The surface that this nanobody covered on its target, a bacterial glutaredoxin family protein, was made of two helical stretches and the nearby loops, including both ends of the chain. It mixed hydrophobic side chains with charged ones.

The target sequence was: MSCEITLYTRGDCCLCEEMKEVVRRVAAEFSLRVSETDIDISDDLRRLYGSEVPVLFINGRKAFKYRVTEEELKKRLLREMDPAARH

The starting nanobody was: QVQLQESGGGLVQAGGSLRLSCAASERITSFVIIGWYRQAPGKEREFVATITPTSFTQYADSVKGRFTISRDNAKNTVYLQMNSLKPEDTAVYYCAAVRFRGGEQEDYWGQGTQVTVSS

Co-folded model of the target and the binder:
């Protein structure tokens, strides 16, 4: 099982830059990779996420949009990593 | 191979204290989390407390204010200080650690230490 983090953003987006900063710091602490995608590279992505950016997916599920704190993100990731659920 | 060994369990009266230790065979800074889980007879194994390499901690609501998780990197050991123990804290306590290798989560478990709290 992997822990996949995907962040959809766009250019000239203050909330997007704020969320990138939080996500990058927390992912670095947890040694996780983050896939960052500018939705404006694809008409399909613009249709799907144009009103929801920044939007953060964890393991393919929408986890946060617009804002997240480091504490909120760490708590969410710890739930995803829970080894008791896998025992 | 990563090995985790718990110690410090035992029998204690309600209101008492115990300190559990989890000694790791590798540097504990190599894990993204290390924590304590517990399992009472007939129940699922449940989260108790976790700590990250930067000392971010999380606790189950049932133990907040009574239990404290800590780490000693030089000794490759994580501790659980359990105060104000209650009979409902009776369980086998397990140390577990998580890391990622090649994008895959790897979980490691100790064999457990019994904690029994008598009324």
């Amino acid at each position: 099982m992997s822990c996949e983090i995907t962040l959809y953003t766009r250019g000239d987006c203050c909330l997007c830059e704020e969320m990138k900063e939080v996500v990058r710091r927390v992912a670095a602490e947890f040694s996780l990779r983050v896939s960052e995608t500018d939705i404006d590279i694809s008409d399909d992505l613009r249709r799907l996420y144009g009103s929801e950016v920044p939007v953060l997916f964890i393991n393919g599920r929408k986890a946060f949009k617009y804002r997240v704190t480091e504490e909120e993100l760490k708590k969410r990731l710890l739930r995803e990593m829970d080894p008791a659920a896998r025992h | 191979q990563v090995q985790l060994q718990e110690s410090g369990g035992g029998l204690v009266q309600a209101g008492g204290s115990l300190r559990l230790s989890c000694a790791a065979s590798e540097r504990i800074t190599s894990f993204v989390i290390i924590g304590w889980y517990r399992q009472a007879p007939g129940k699922e194994r449940e989260f108790v407390a976790t700590i990250t390499p930067t000392s971010f901690t999380q606790y189950a609501d049932s133990v907040k204010g009574r239990f404290t998780i800590s780490r000693d990197n030089a000794k490759n050991t994580v501790y659980l200080q359990m105060n104000s123990l209650k009979p409902e804290d009776t369980a086998v306590y397990y140390c577990a650690a998580v890391r990622f290798r090649g994008g895959e989560q790897e979980d490691y478990w100790g064999q457990g230490t019994q904690v029994t709290v008598s009324s």

Every structure and outcome here was computed, so experiments might tell a different story. Residues are numbered sequentially along each chain, not by an antibody scheme. Each variant changed the working design, the best binder so far, and only predicted improvements were carried forward.

## Positions 103 and 107

According to the prediction, G103->E with D107->S made the binder worse at holding the target. In CDR3, E103 gained a salt bridge to target R33, while serine gave up the one between D107 and target R86. The new pairing apparently could not replace the old.

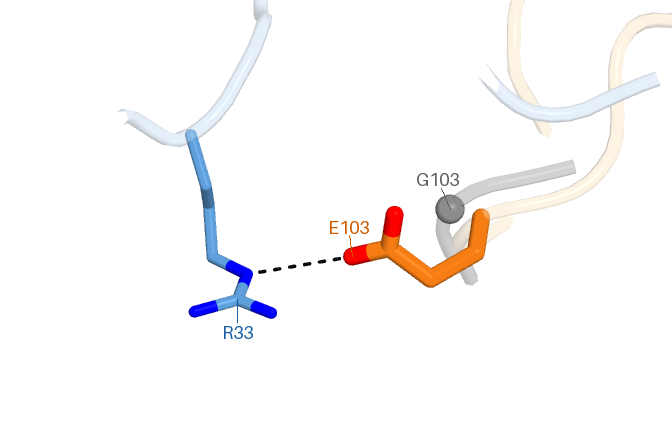
G103->E is shown near target R33, with the old side chain gray, the new orange and the target's residues blue. These views use one predicted model apiece and draw its polar contacts as dashes; the text goes by what most predictions agree on, which may be fewer bonds.

## Positions 100 and 107

Set against the working design, the F100->L, D107->E variant was indistinguishable in predicted binding. Leucine still touched target L32 but lost C3 and M81. Glutamate preserved the negative charge and the bridge to target R86.

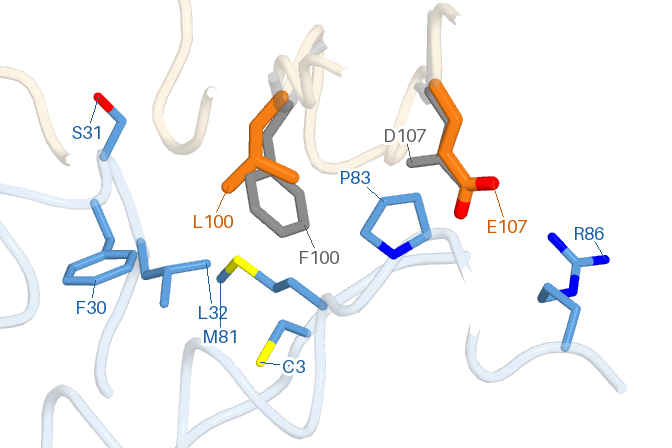
F100->L and D107->E are shown with target C3, L32, M81 and R86.

## Positions 33 and 56

After I33->V and F56->G, the modelled binder held on more loosely. Valine still met target L78. Glycine made a backbone hydrogen bond to target E29, but removed a CDR2 ring that had rested on target E71, K74 and L78, a plausible cost.

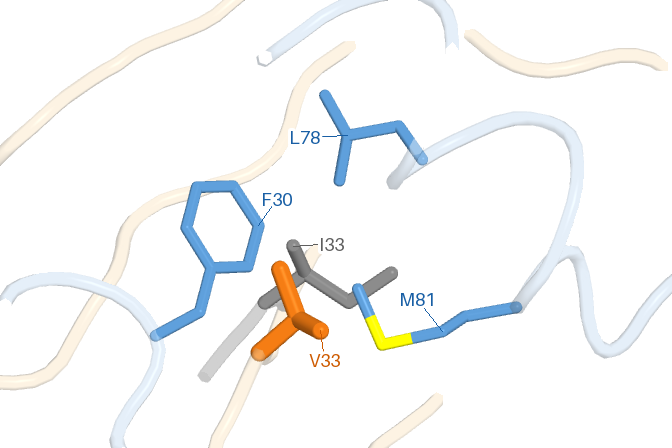
I33->V is shown with target F30, L78 and M81.

## Positions 54 and 104

With T54->S and E104->L, predicted affinity stayed level. Serine kept hydrogen bonding to target E29 and added K74, while leucine lost glutamate's bond to the backbone of target M1.

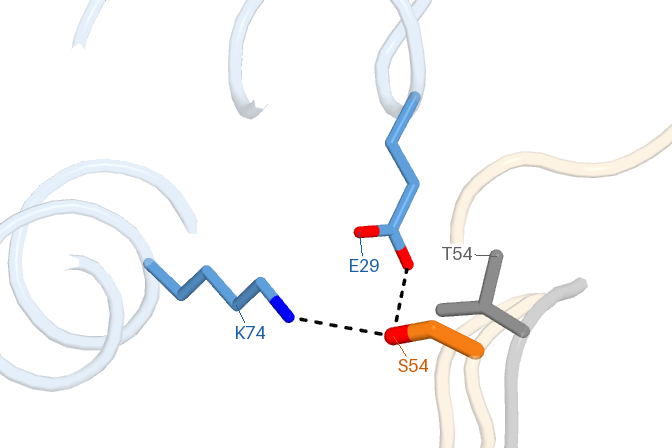
T54->S is shown with target E29 and K74.

## Position 33

I33->F was predicted to make the binder better at holding the target, and it entered the working design. Isoleucine in CDR1 had packed only against target L78, whereas the ring also reached M81 and P83. Covering more hydrophobic surface seemingly outweighed a lost hydrogen bond between binder T52 and target E29.

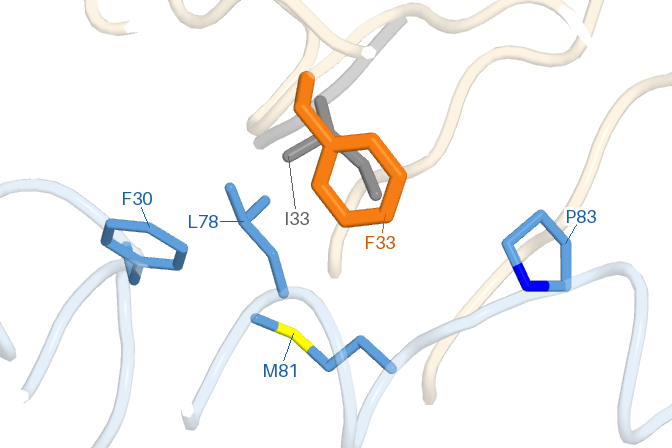
I33->F is shown with target F30, L78, M81 and P83.

## Positions 33 and 58

The F33->I, Q58->Y variant was far inferior to the working design in computed binding. Tyrosine lay against target K75 and L78, as glutamine had. Isoleucine traded target L78, M81 and P83 for F30 alone, the likelier source of the loss.

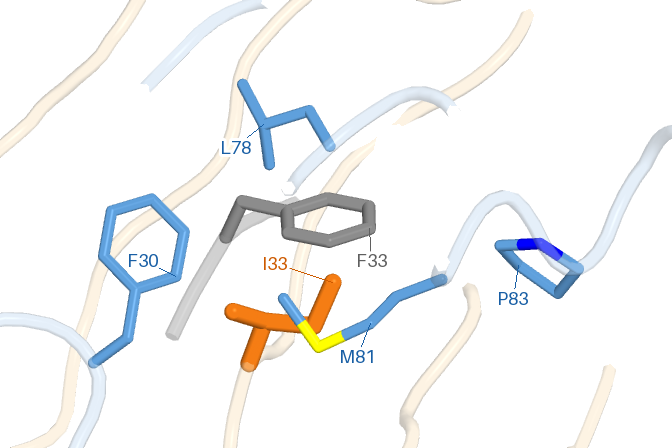
F33->I is shown with target F30, L78, M81 and P83.

## Positions 52 and 56

After T52->V and F56->R, the binder was expected to hold on far more loosely. Valine gained packing on target F30, and arginine formed salt bridges with target E29 and E70. However, the ring's packing disappeared and a positive charge sat near target K74, which may have outweighed those gains.

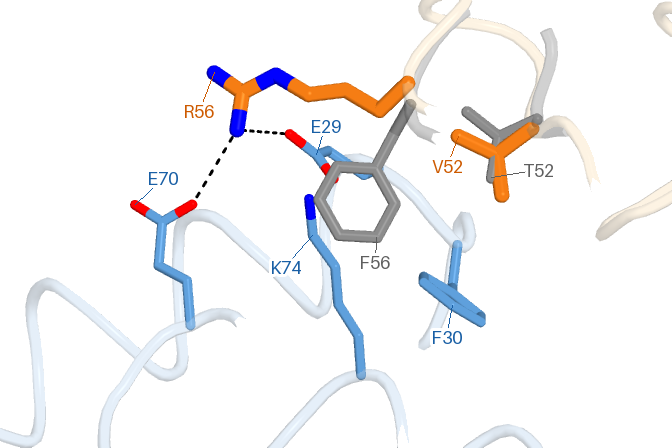
F56->R and T52->V are shown with target E29, F30, E70 and K74, the old binder laid onto the new pose.

## Positions 52 and 105

T52->N with Q105->M brought a large loss in predicted affinity. Asparagine gained a hydrogen bond to target E29, while methionine kept glutamine's packing but lost its bond to the backbone of target M81. Binder F33 also left target P83, and binder R45 left target H87. With new contacts appearing elsewhere, the size of the drop was hard to explain.

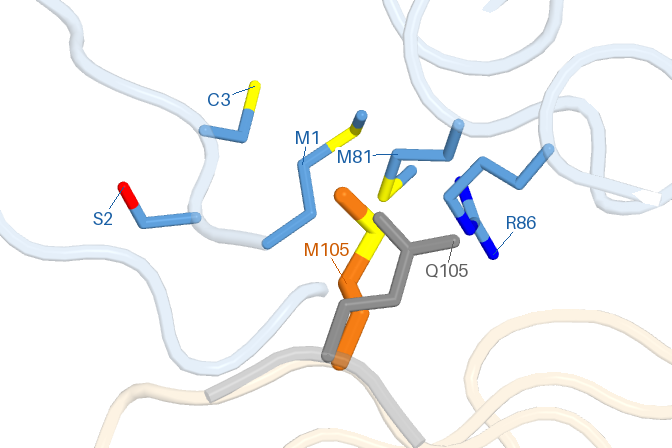
Q105->M is shown with target M1, M81 and R86.

## Positions 32 and 107

In the prediction, V32->Y with D107->K made the binder far worse at holding the target. The complex could not be modelled reliably. Lysine might have repelled target R86, aspartate's former partner, or tyrosine might have been too bulky where valine had met target F30.

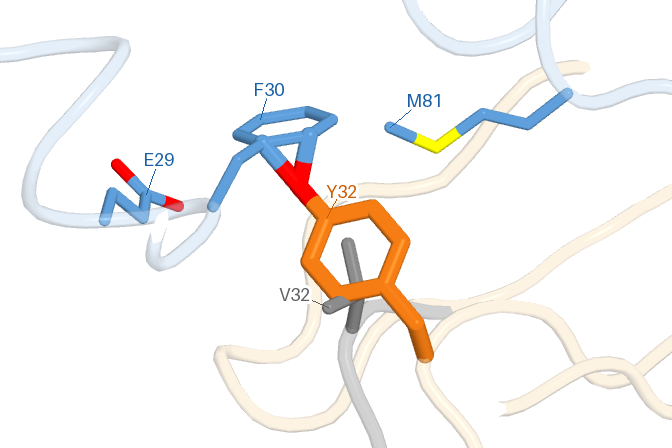
V32->Y is shown with target E29, F30 and M81.

## Positions 56 and 103

The F56->Y, G103->F variant was inferior to the working design in modelled binding. Tyrosine kept the ring's packing and added a hydrogen bond to target E71, while F103 reached target R33. These added contacts did not explain the decline.

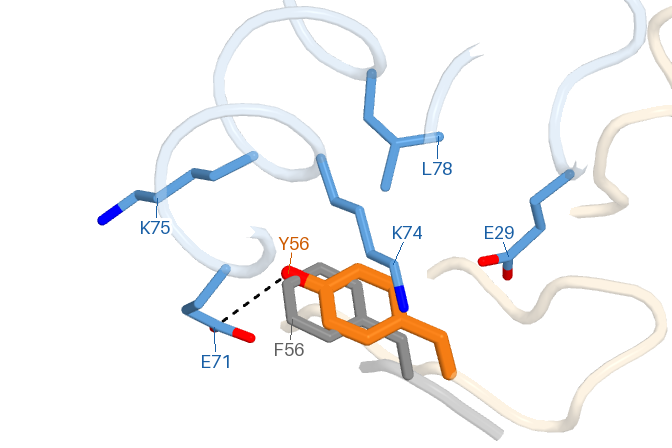
F56->Y is shown with target E71, K74 and L78.

## Position 54

After T54->S alone, the binder was predicted to hold on about as tightly as before. Either hydroxyl could bond to target E29, so threonine's extra methyl group seemed to matter little.

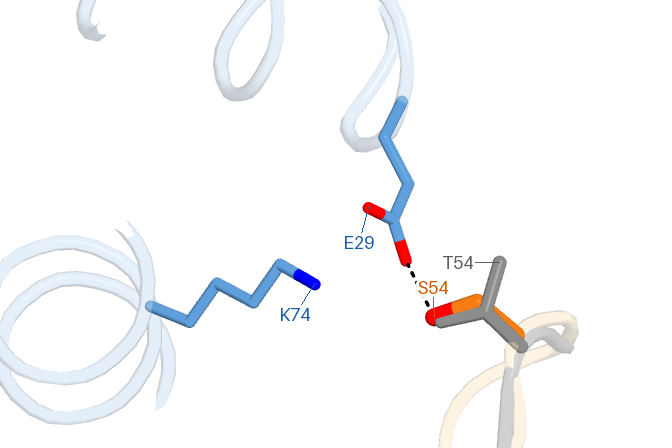
T54->S is shown beside target E29 and K74.

## Positions 100 and 105

F100->Y with Q105->F produced a gain in predicted affinity, and both were kept. Tyrosine retained target L32 and M81, added S2 and C3, and hydrogen bonded to the C3 backbone. F105 gave up glutamine's hydrogen bond but spread over target M1, S2 and C3 as well as M81 and R86. Together, the rings appeared to grip both ends of the target chain.

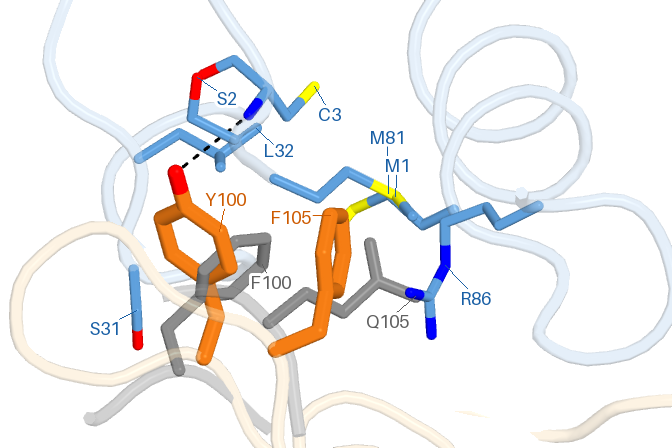
F100->Y and Q105->F are shown with target M1, S2, C3, L32, M81 and R86.

## Positions 58 and 105

Q58->L with F105->R left the modelled binder worse at holding the target. Leucine kept glutamine's contacts with target K75 and L78. Arginine bonded to the backbone of target M81 but lost the ring's other partners, suggesting that broad packing was worth more here.

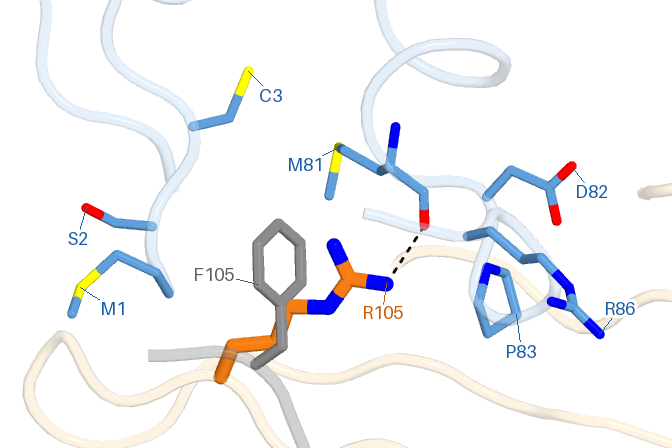
F105->R is shown with target M1, S2, C3, M81 and R86.

## Position 33

Compared with the working design, F33->V was far inferior in predicted binding. Valine reached target L78 but fell short of M81 and P83. Made alone, this change gave direct support for a large side chain on that patch.

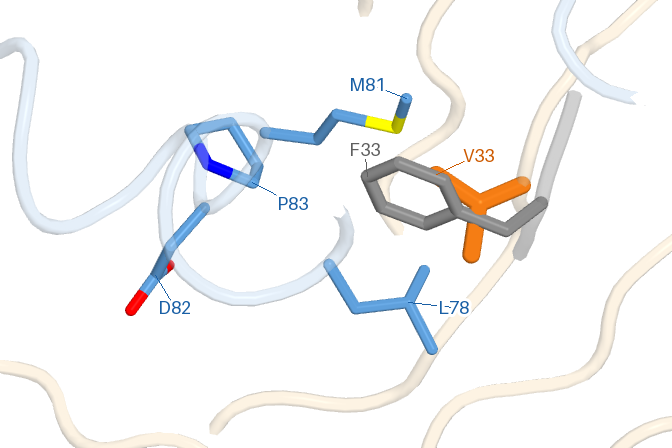
F33->V is shown with target L78, M81 and P83.

## Positions 96 and 100

After A96->F and Y100->F, the computed hold was far looser, and no dependable placement emerged. Alanine had only grazed target P83, and a ring may not have fitted there. Position 100 lost its hydroxyl, but earlier designs had tolerated phenylalanine, making position 96 the stronger suspect.

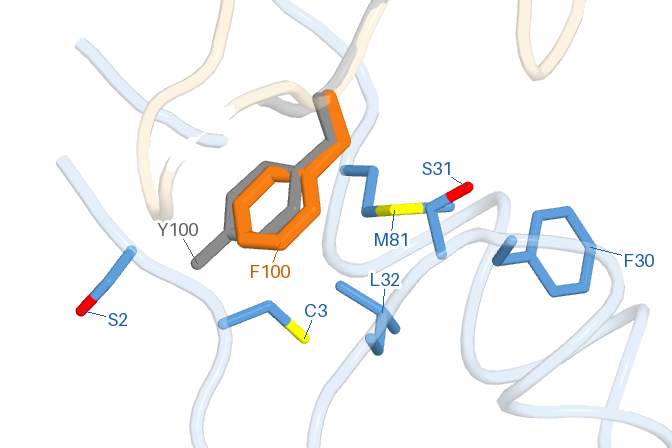
Y100->F is shown with target S2, C3, L32 and M81.

## Positions 53 and 54

P53->R with T54->S gave a gain in predicted affinity, and both joined the working design. Proline had made no steady contact, whereas arginine lay against target E29 and hydrogen bonded to its backbone and to target S31. Serine bonded to target E29 and K74, which threonine had only brushed in the preceding design.

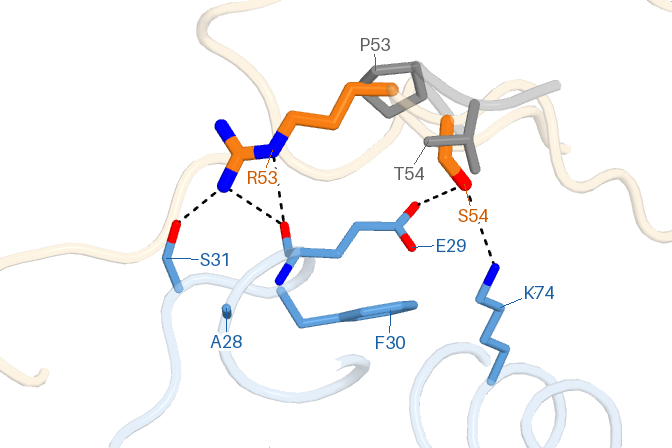
P53->R and T54->S are shown with target E29, S31 and K74.

## Position 107

According to the prediction, D107->W made the binder far worse at holding the target. Its placement was too uncertain to read contacts. Losing the salt bridge to target R86, or adding bulk beside target P83, could have been responsible.

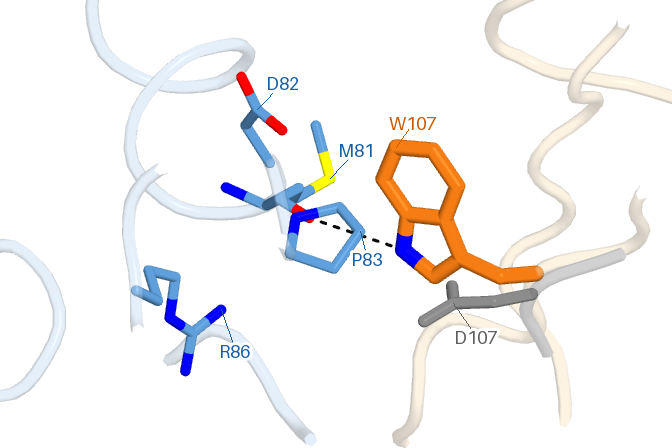
D107->W is shown with target P83 and R86.

## Position 105

The F105->W variant was inferior to the working design in computed binding. The larger ring gained target L32 but lost M1 and R86, so shape seemed to matter beyond being aromatic.

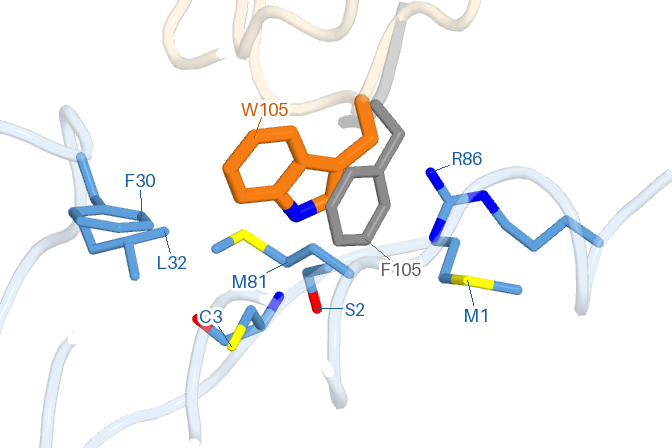
F105->W is shown with target M1, L32, M81 and R86.

## Position 53

After R53->Y, the binder was expected to hold on more loosely. Tyrosine found no lasting contact to replace arginine's with target E29 and S31, and binder S54 lost hydrogen bonds too. Arginine therefore seemed to support this whole polar network.

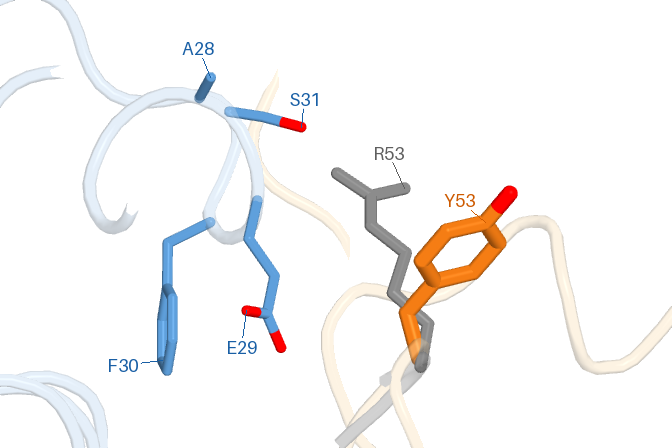
R53->Y is shown with target E29 and S31.

## What the target wanted

The best design carried I33->F, P53->R, T54->S, F100->Y and Q105->F. It was predicted to bind far better than the start, with a confidently modelled interface.

Its sequence was: QVQLQESGGGLVQAGGSLRLSCAASERITSFVFIGWYRQAPGKEREFVATITRSSFTQYADSVKGRFTISRDNAKNTVYLQMNSLKPEDTAVYYCAAVRYRGGEFEDYWGQGTQVTVSS

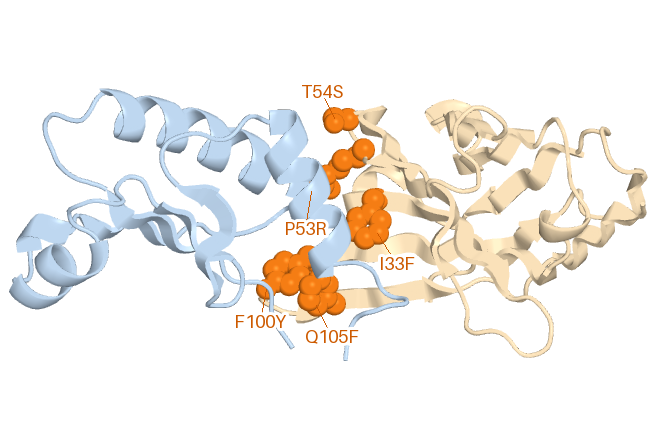
The whole final complex is shown with the target pale blue, the binder pale orange and the side chains that differ from the start as orange spheres.

The predictions favored aromatic packing across all three binder loops. Phenylalanine at 33 covered target L78, M81 and P83, and another at 56 lay along target E71, K74 and L78. Tyrosine at 100 and phenylalanine at 105, introduced as a pair, linked the target's N-terminus with its M81.

Around those rings, they favored polar partners: arginine at 53 for target E29 and S31, a small hydroxyl residue at 54, and an acid at 107 facing target R86.

They disfavored small side chains at 33, tyrosine at 53, and tryptophan at 105 or 107. Variants that replaced binder F56 or added bulk at 32 or 96 also fared worse, though always alongside a second change. An extra salt bridge or hydrogen bond was no guarantee of tighter predicted binding, especially when it came at the expense of a well-placed ring.